The binder covers a surface of strands and adjoining loops, a hydrophobic patch edged by polar and charged side chains, on a DUF1830 domain-containing protein from Cyanobacteriota. All structures and binding effects described here are computed estimates, which only experiments could confirm.

Target sequence: MTQTLIDSQDSLVSQCDRSILCCHINTTHKIQLIRIRNIPDLHFERVIFPGQRLMFEALPEAKLEICTSPYITLVVRCQNLRVSEVFTPEKALT

Starting minibinder, 66 residues: SPEREERRRLRSDLEDFIENIGEYSEEMIRLVIRALREMIEEYSQREFRRFLRRAIRRMENYLNAQ

Modelled complex:
């Protein structure tokens, strides 16, 4: 299941000149909780199941936290998720 | 079909998640429950929707026991 709609209700991001279009795909076999907490007044929180893709707008400096357990969190800057050059699904072979 | 493969993967993933549910925070469990409730209507197969509702119940029971 692909969550391909841009969520403009994630507020100020869609109204900012510096917002970029991002893509995150859960390439793991684990359920992920993703959230952005370093942007004031932004409330962004989603559950991404294995194989699901989410397209969203964010500031380049926003940090996407990707949590698979209480003890494991990966943090990625949204600039590294920008659609133009860096697609999360990096390999076409699988 | 793509939907059939998705259901198979999700069933497996949820069973694994629930089997290891104590490794996840209550916050994450509640968010997974919410996401499942929002997506149940997207599946036409009655058996799979029943599976999802049962999975939700199991997670809720865990939370109530905490």
């Amino acid at each position: 299941m692909t969550q391909t709609l841009i969520d403009s209700q994630d507020s100020l991001v869609s109204q900012c000149d510096r917002s970029i279009l991002c893509c995150h795909i859960n390439t793991t076999h684990k359920i992920q909780l993703i959230r952005i907490r370093n942007i004031p007044d932004l409330h962004f929180e989603r559950v991404i199941f294995p194989g699901q893709r989410l397209m969203f707008e964010a500031l380049p400096e926003a940090k996407l936290e990707i949590c698979t357990s209480p003890y494991i969190t990966l943090v990625v800057r949204c600039q590294n998720l920008r659609v133009s050059e860096v697609f999360t699904p990096e390999k076409a072979l699988t | 079909s793509p939907e059939r493969e998705e259901r198979r993967r999700l069933r497996s993933d949820l069973e694994d998640f629930i089997e290891n549910i104590g490794e996840y925070s209550e916050e994450m469990i509640r968010l997974v429950i919410r996401a499942l409730r929002e997506m149940i209507e997207e599946y036409s197969q009655r058996e799979f929707r029943r599976f999802l509702r049962r999975a939700i119940r199991r997670m809720e029971n865990y939370l109530n026991a905490q």

The binder's first helix lies against target Ile31, Phe49 and Pro50, while its second runs across target Leu33, Val47 and Phe49, with a short loop between them. Each round compares a variant with the parent, meaning the best design so far.

What follows from Ser25→Met + Met28→Tyr, when binder Ser25 in the loop has no consistent partner and Met28 in the second helix rests on target Ile31 and Leu33? The pair is predicted to be deleterious and is dropped. No reliable bound arrangement emerges. A rigid ring may fit poorly where flexible methionine lay, but either mutation could be responsible.

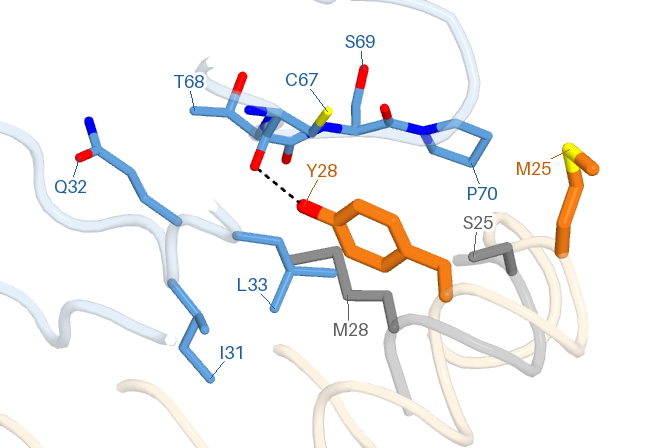
Ser25→Met + Met28→Tyr, with old side chains in gray, new ones in orange and target residues, including Ile31, Leu33 and Pro70, in blue. In every panel, a dashed line is a polar contact in that particular model; the text goes by what most predictions agree on, which may be fewer bonds.

Binder Asp13, in the first helix, leans on target Pro50. How does Asp13→Gln fare? It gives a poorer predicted binder, so aspartate stays. The variant's placement is uncertain, leaving no contacts to show whether the added length or the lost charge matters.

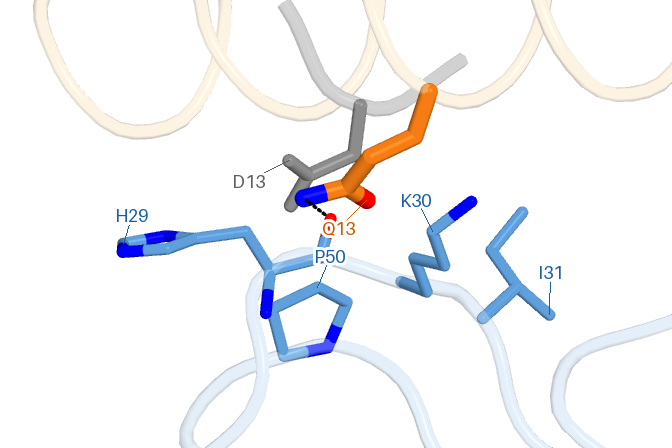
Asp13→Gln beside target His29, Lys30, Ile31 and Pro50.

In the binder's loop, Tyr24 sits against target Ser69. What does Tyr24→Glu do? It is predicted to weaken binding and is set aside. The complex is no longer well defined, perhaps because a strongly hydrated carboxylate is a poor substitute for the ring's packing surface.

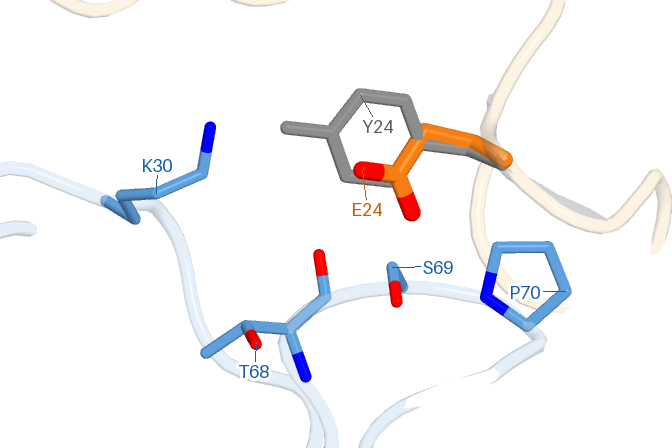
Tyr24→Glu, overlaid on the parent's pose, near target Lys30, Ser69 and Pro70.

What if Asp13→His changes the binder side chain that meets target Pro50? The mutation is predicted to be neutral, and the parent stands. Histidine keeps the proline contact, lies against target His29 and hydrogen-bonds to that residue's backbone. These additions may merely offset whatever aspartate contributes, a reminder that extra contacts need not mean a better design.

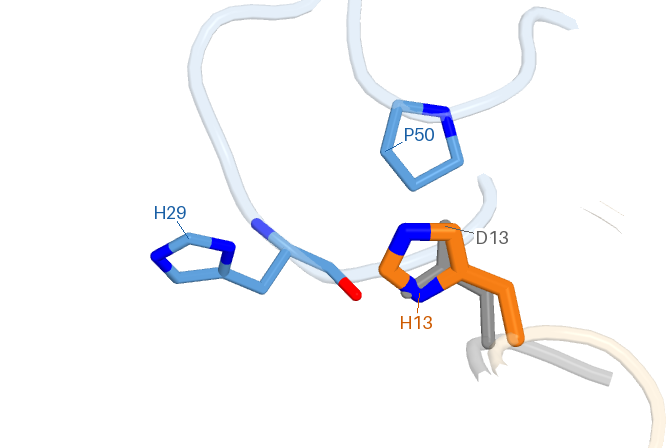
Asp13→His with target His29 and Pro50.

And how does Asp13→Tyr compare, at the same binder position next to target Pro50? This mutation is predicted to be deleterious, and Asp13 remains. The variant finds no dependable position on the target. With histidine tolerated but glutamine and tyrosine disfavored, the site may prefer side chains of shorter reach.

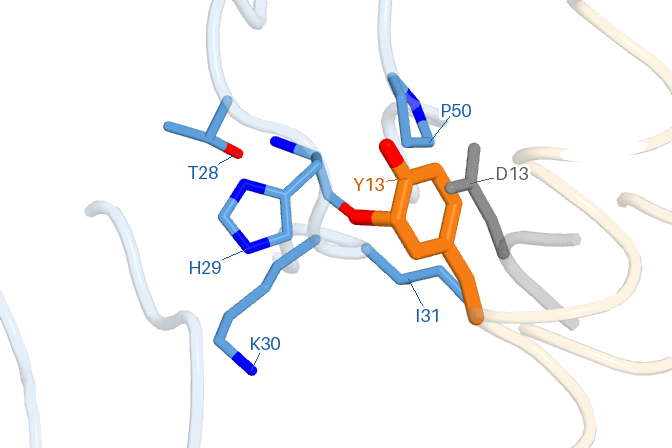
Asp13→Tyr among target Thr28, His29, Lys30, Ile31 and Pro50.

Binder Leu10, in the first helix, touches target Phe49. What is the effect of Leu10→Tyr? It is predicted to strengthen binding, and the variant becomes the parent. Tyr10 still meets target Phe49 and adds a hydrogen bond to target Gln52, while binder Leu14 now reaches that phenylalanine too. Tyrosine probably suits this border of the patch by offering a ring to the nonpolar neighbor and a hydroxyl to the polar one.

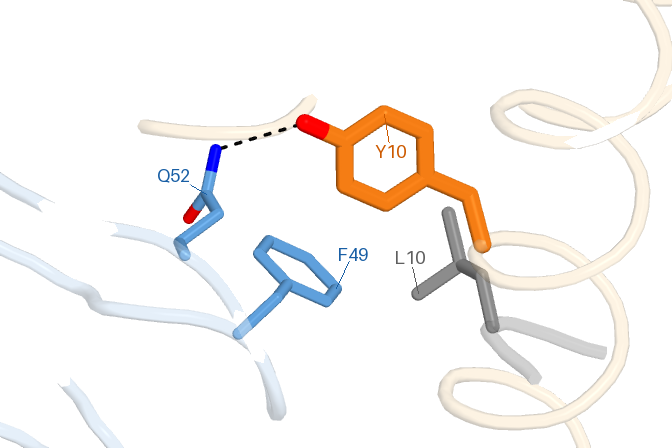
Leu10→Tyr with target Phe49 and Gln52.

Further along that helix, binder Phe17 covers target Ile31. What comes of Phe17→Gly? The result is a far poorer predicted binder, which is discarded. Its bound position is unresolved. Glycine removes the hydrophobic side chain and tends to destabilize helices, and both effects could contribute.

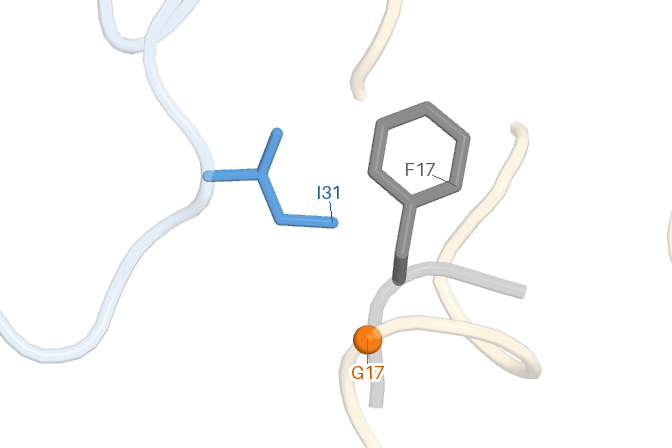
Phe17→Gly, superimposed on the parent's pose, opposite target Ile31.

Binder Ser25 grazes target Pro70, while binder Glu27, in the second helix, forms a salt bridge with target Arg35 close to the like-charged target Glu45. Where does Ser25→Ile + Glu27→Gln lead? It is predicted to be strongly deleterious, and neither mutation is kept. No trustworthy complex results. Losing the salt bridge may cost more than easing the repulsion returns, although a branched residue in the loop could also be the cause.

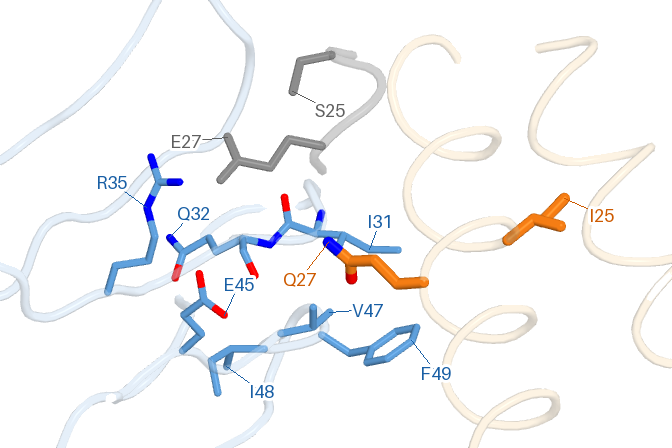
Ser25→Ile + Glu27→Gln, placed on the parent's pose, with target residues including Arg35 and Glu45.

How about Ser25→Ile + Leu31→Phe, which alters the same serine near target Pro70 and a second-helix leucine lying on target Leu33 and Glu45? Binding is predicted to weaken greatly, so the parent is unchanged. The variant cannot be placed with confidence. Phenylalanine may crowd the target's strands, but Ile25 is shared with the previous round and is an equally plausible culprit.

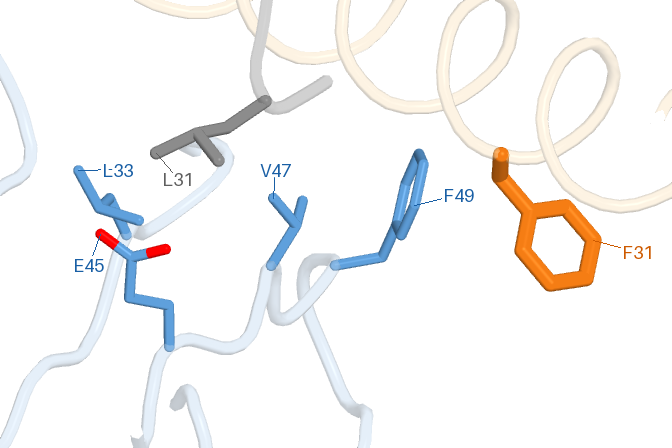
Leu31→Phe, overlaid on the parent's pose, facing target Leu33, Glu45 and Val47.

At the end of the first helix, binder Glu23 only brushes target Lys30 and Pro70. What happens with Glu23→Met? It is predicted to be deleterious and is not adopted. The binding geometry becomes uncertain, which such faint original contacts do not explain. Longer-range attraction between glutamate and the target lysine is one possibility.

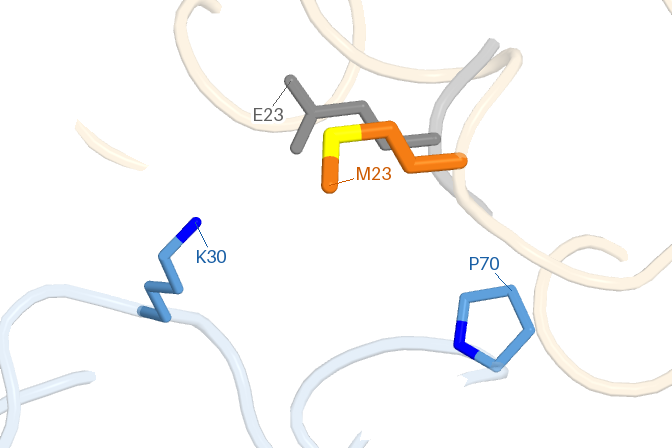
Glu23→Met near target Lys30 and Pro70.

What is the outcome of Phe17→Tyr + Leu31→Phe, given that binder Phe17 contacts target Ile31 and binder Leu31 contacts target Leu33 and Glu45? This variant is a much poorer predicted binder and goes no further. It lacks a well-defined bound position. A hydroxyl may be unwelcome beside the target isoleucine, or phenylalanine may be too bulky for the second helix's site; the pairing cannot separate these ideas.

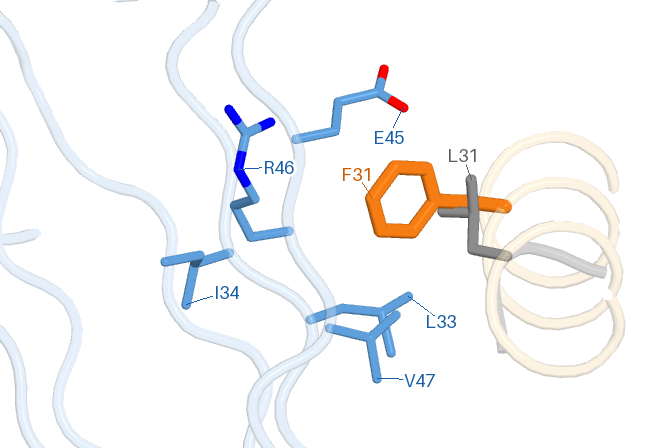
Leu31→Phe with target residues including Leu33, Glu45 and Val47.

Binder Ala35, in the second helix, sits on target Val47. How does the design respond to Ala35→Arg? The mutation is predicted to be highly beneficial and joins Tyr10 in the new parent. The arginine lies against the same valine, so the contacts do not account for the size of the gain. Its long aliphatic stem may cover the hydrophobic surface more fully while its charged tip stays in water.

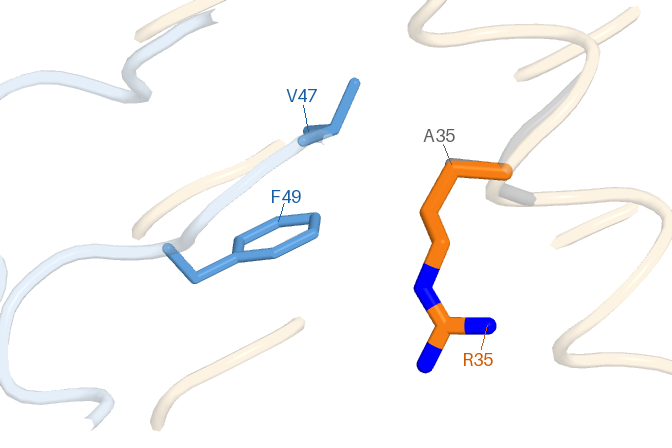
Ala35→Arg by target Val47 and Phe49, with the earlier binder superimposed on the variant's pose.

What does Phe17→Glu bring at the binder position that covers target Ile31? It is predicted to weaken binding sharply, and Phe17 is retained. Glutamate still touches target Ile31, as binder Tyr24 and Val32 now do, with Tyr24 also hydrogen-bonding to its backbone; binder Asp13 loses its contact with target Phe49. Putting a charge against a nonpolar side chain probably costs more than the rearrangement recovers. A need for hydrophobic cover would also fit the glycine and tyrosine variants.

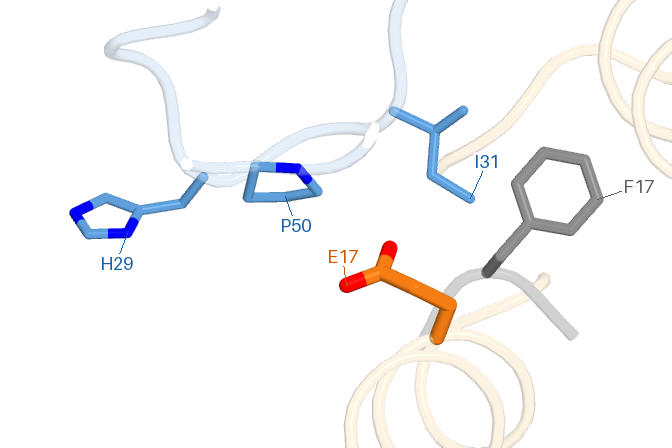
Phe17→Glu alongside target His29, Ile31 and Pro50.

Binder Leu14, in the first helix, rests against target Phe49. What results from Leu14→Glu? A far poorer predicted binder results, and the parent holds. No convincing bound arrangement is found, plausibly because a carboxylate would have to shed water beside the aromatic ring with little compensation.

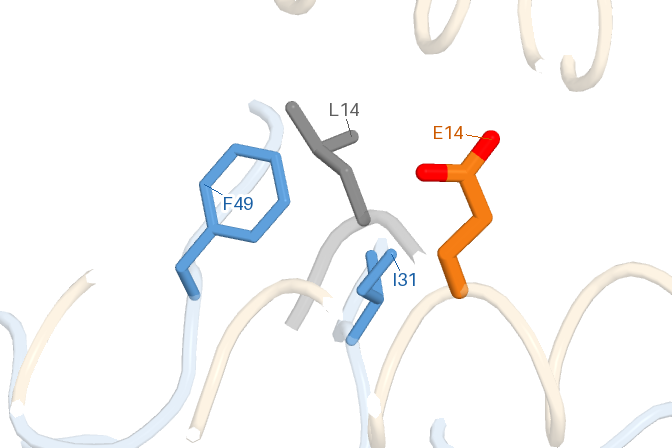
Leu14→Glu with target Ile31 and Phe49.

How does Leu14→Val play out at that same contact with target Phe49? It is predicted to be neutral, so leucine is carried forward. Valine maintains the contact with the ring. Taken with the glutamate result, this suggests that nonpolar character matters more here than exact size.

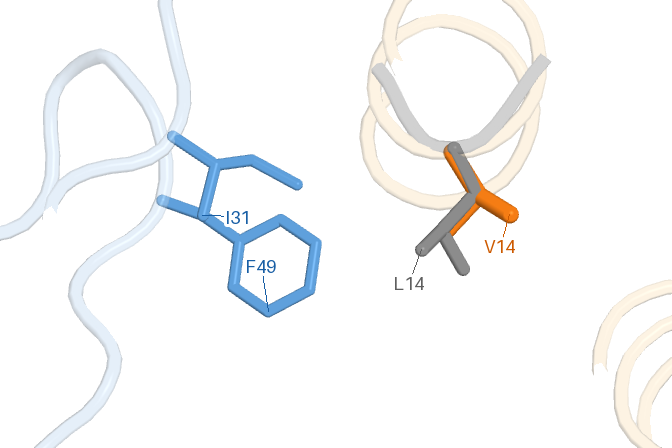
Leu14→Val with target Ile31 and Phe49.

In the current parent, binder Tyr24 only skims target Lys30, Thr68 and Pro70, and binder Leu31 lies on target Leu33 and Glu45. What does Tyr24→Lys + Leu31→Ala yield? The pair is predicted to be beneficial, and both mutations are kept. Ala31 retains the contact with target Leu33 but not Glu45, and binder Ser25 settles against target Pro70. Lys24 sits near the like-charged target Lys30, which offers no evident advantage. The smaller alanine may let the helix seat more comfortably, consistent with the poor showing of both Phe31 variants, but neither mutation is tested alone.

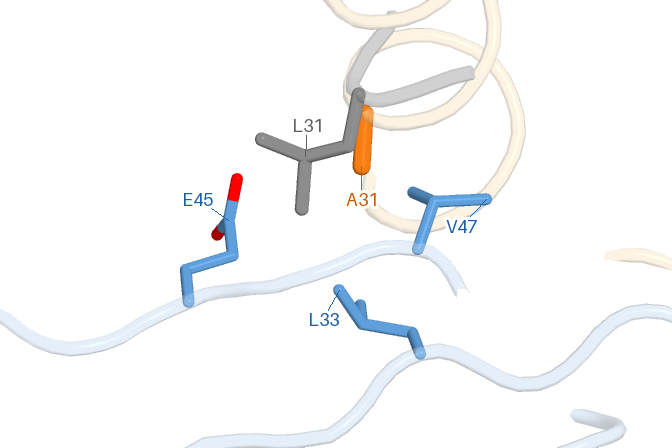
Leu31→Ala opposite target Leu33, Glu45 and Val47.

The best design overall carries Leu10→Tyr + Tyr24→Lys + Leu31→Ala + Ala35→Arg and is a far better predicted binder than the start.

Its sequence: SPEREERRRYRSDLEDFIENIGEKSEEMIRAVIRRLREMIEEYSQREFRRFLRRAIRRMENYLNAQ

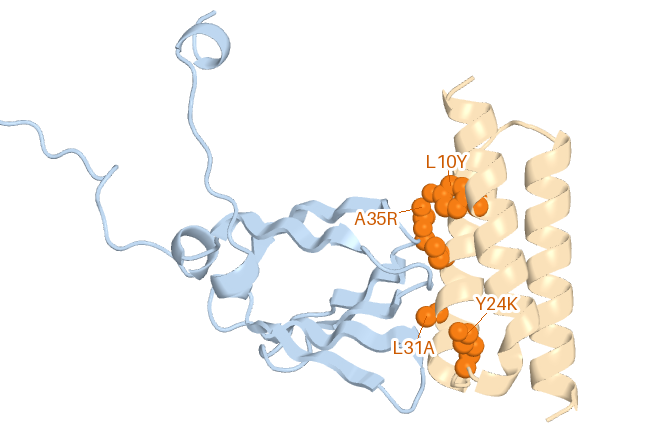
The whole final complex, with the target in pale blue, the binder in pale orange and side chains that differ from the start as orange spheres.

For this target, the predictions favor nonpolar cover over its Ile31, Leu33, Val47 and Phe49. On the binder's first helix, that means phenylalanine at 17, an aliphatic residue such as leucine or valine at 14, and tyrosine at 10, which also reaches target Gln52. On the second helix they favor arginine at 35 and, at least when paired with lysine at 24, alanine at 31. Binder Met28, Val32 and Met39 complete the modelled packing, though none is varied alone.

Around the rim, the predictions accept aspartate or histidine at binder position 13 and prefer glutamate to methionine at 23. The final model also has salt bridges from binder Asp16, Glu27 and Arg34 to target Lys30, Arg35 and Glu45, respectively, whose separate contributions are untested. The clearest things to avoid in the binder are glutamate at 14 or 17 and glycine at 17, followed by glutamine or tyrosine at 13 and glutamate at 24. Larger residues at 25, 28 and 31, tyrosine at 17 and glutamine at 27 also warrant caution, although the evidence against them comes only from paired mutations.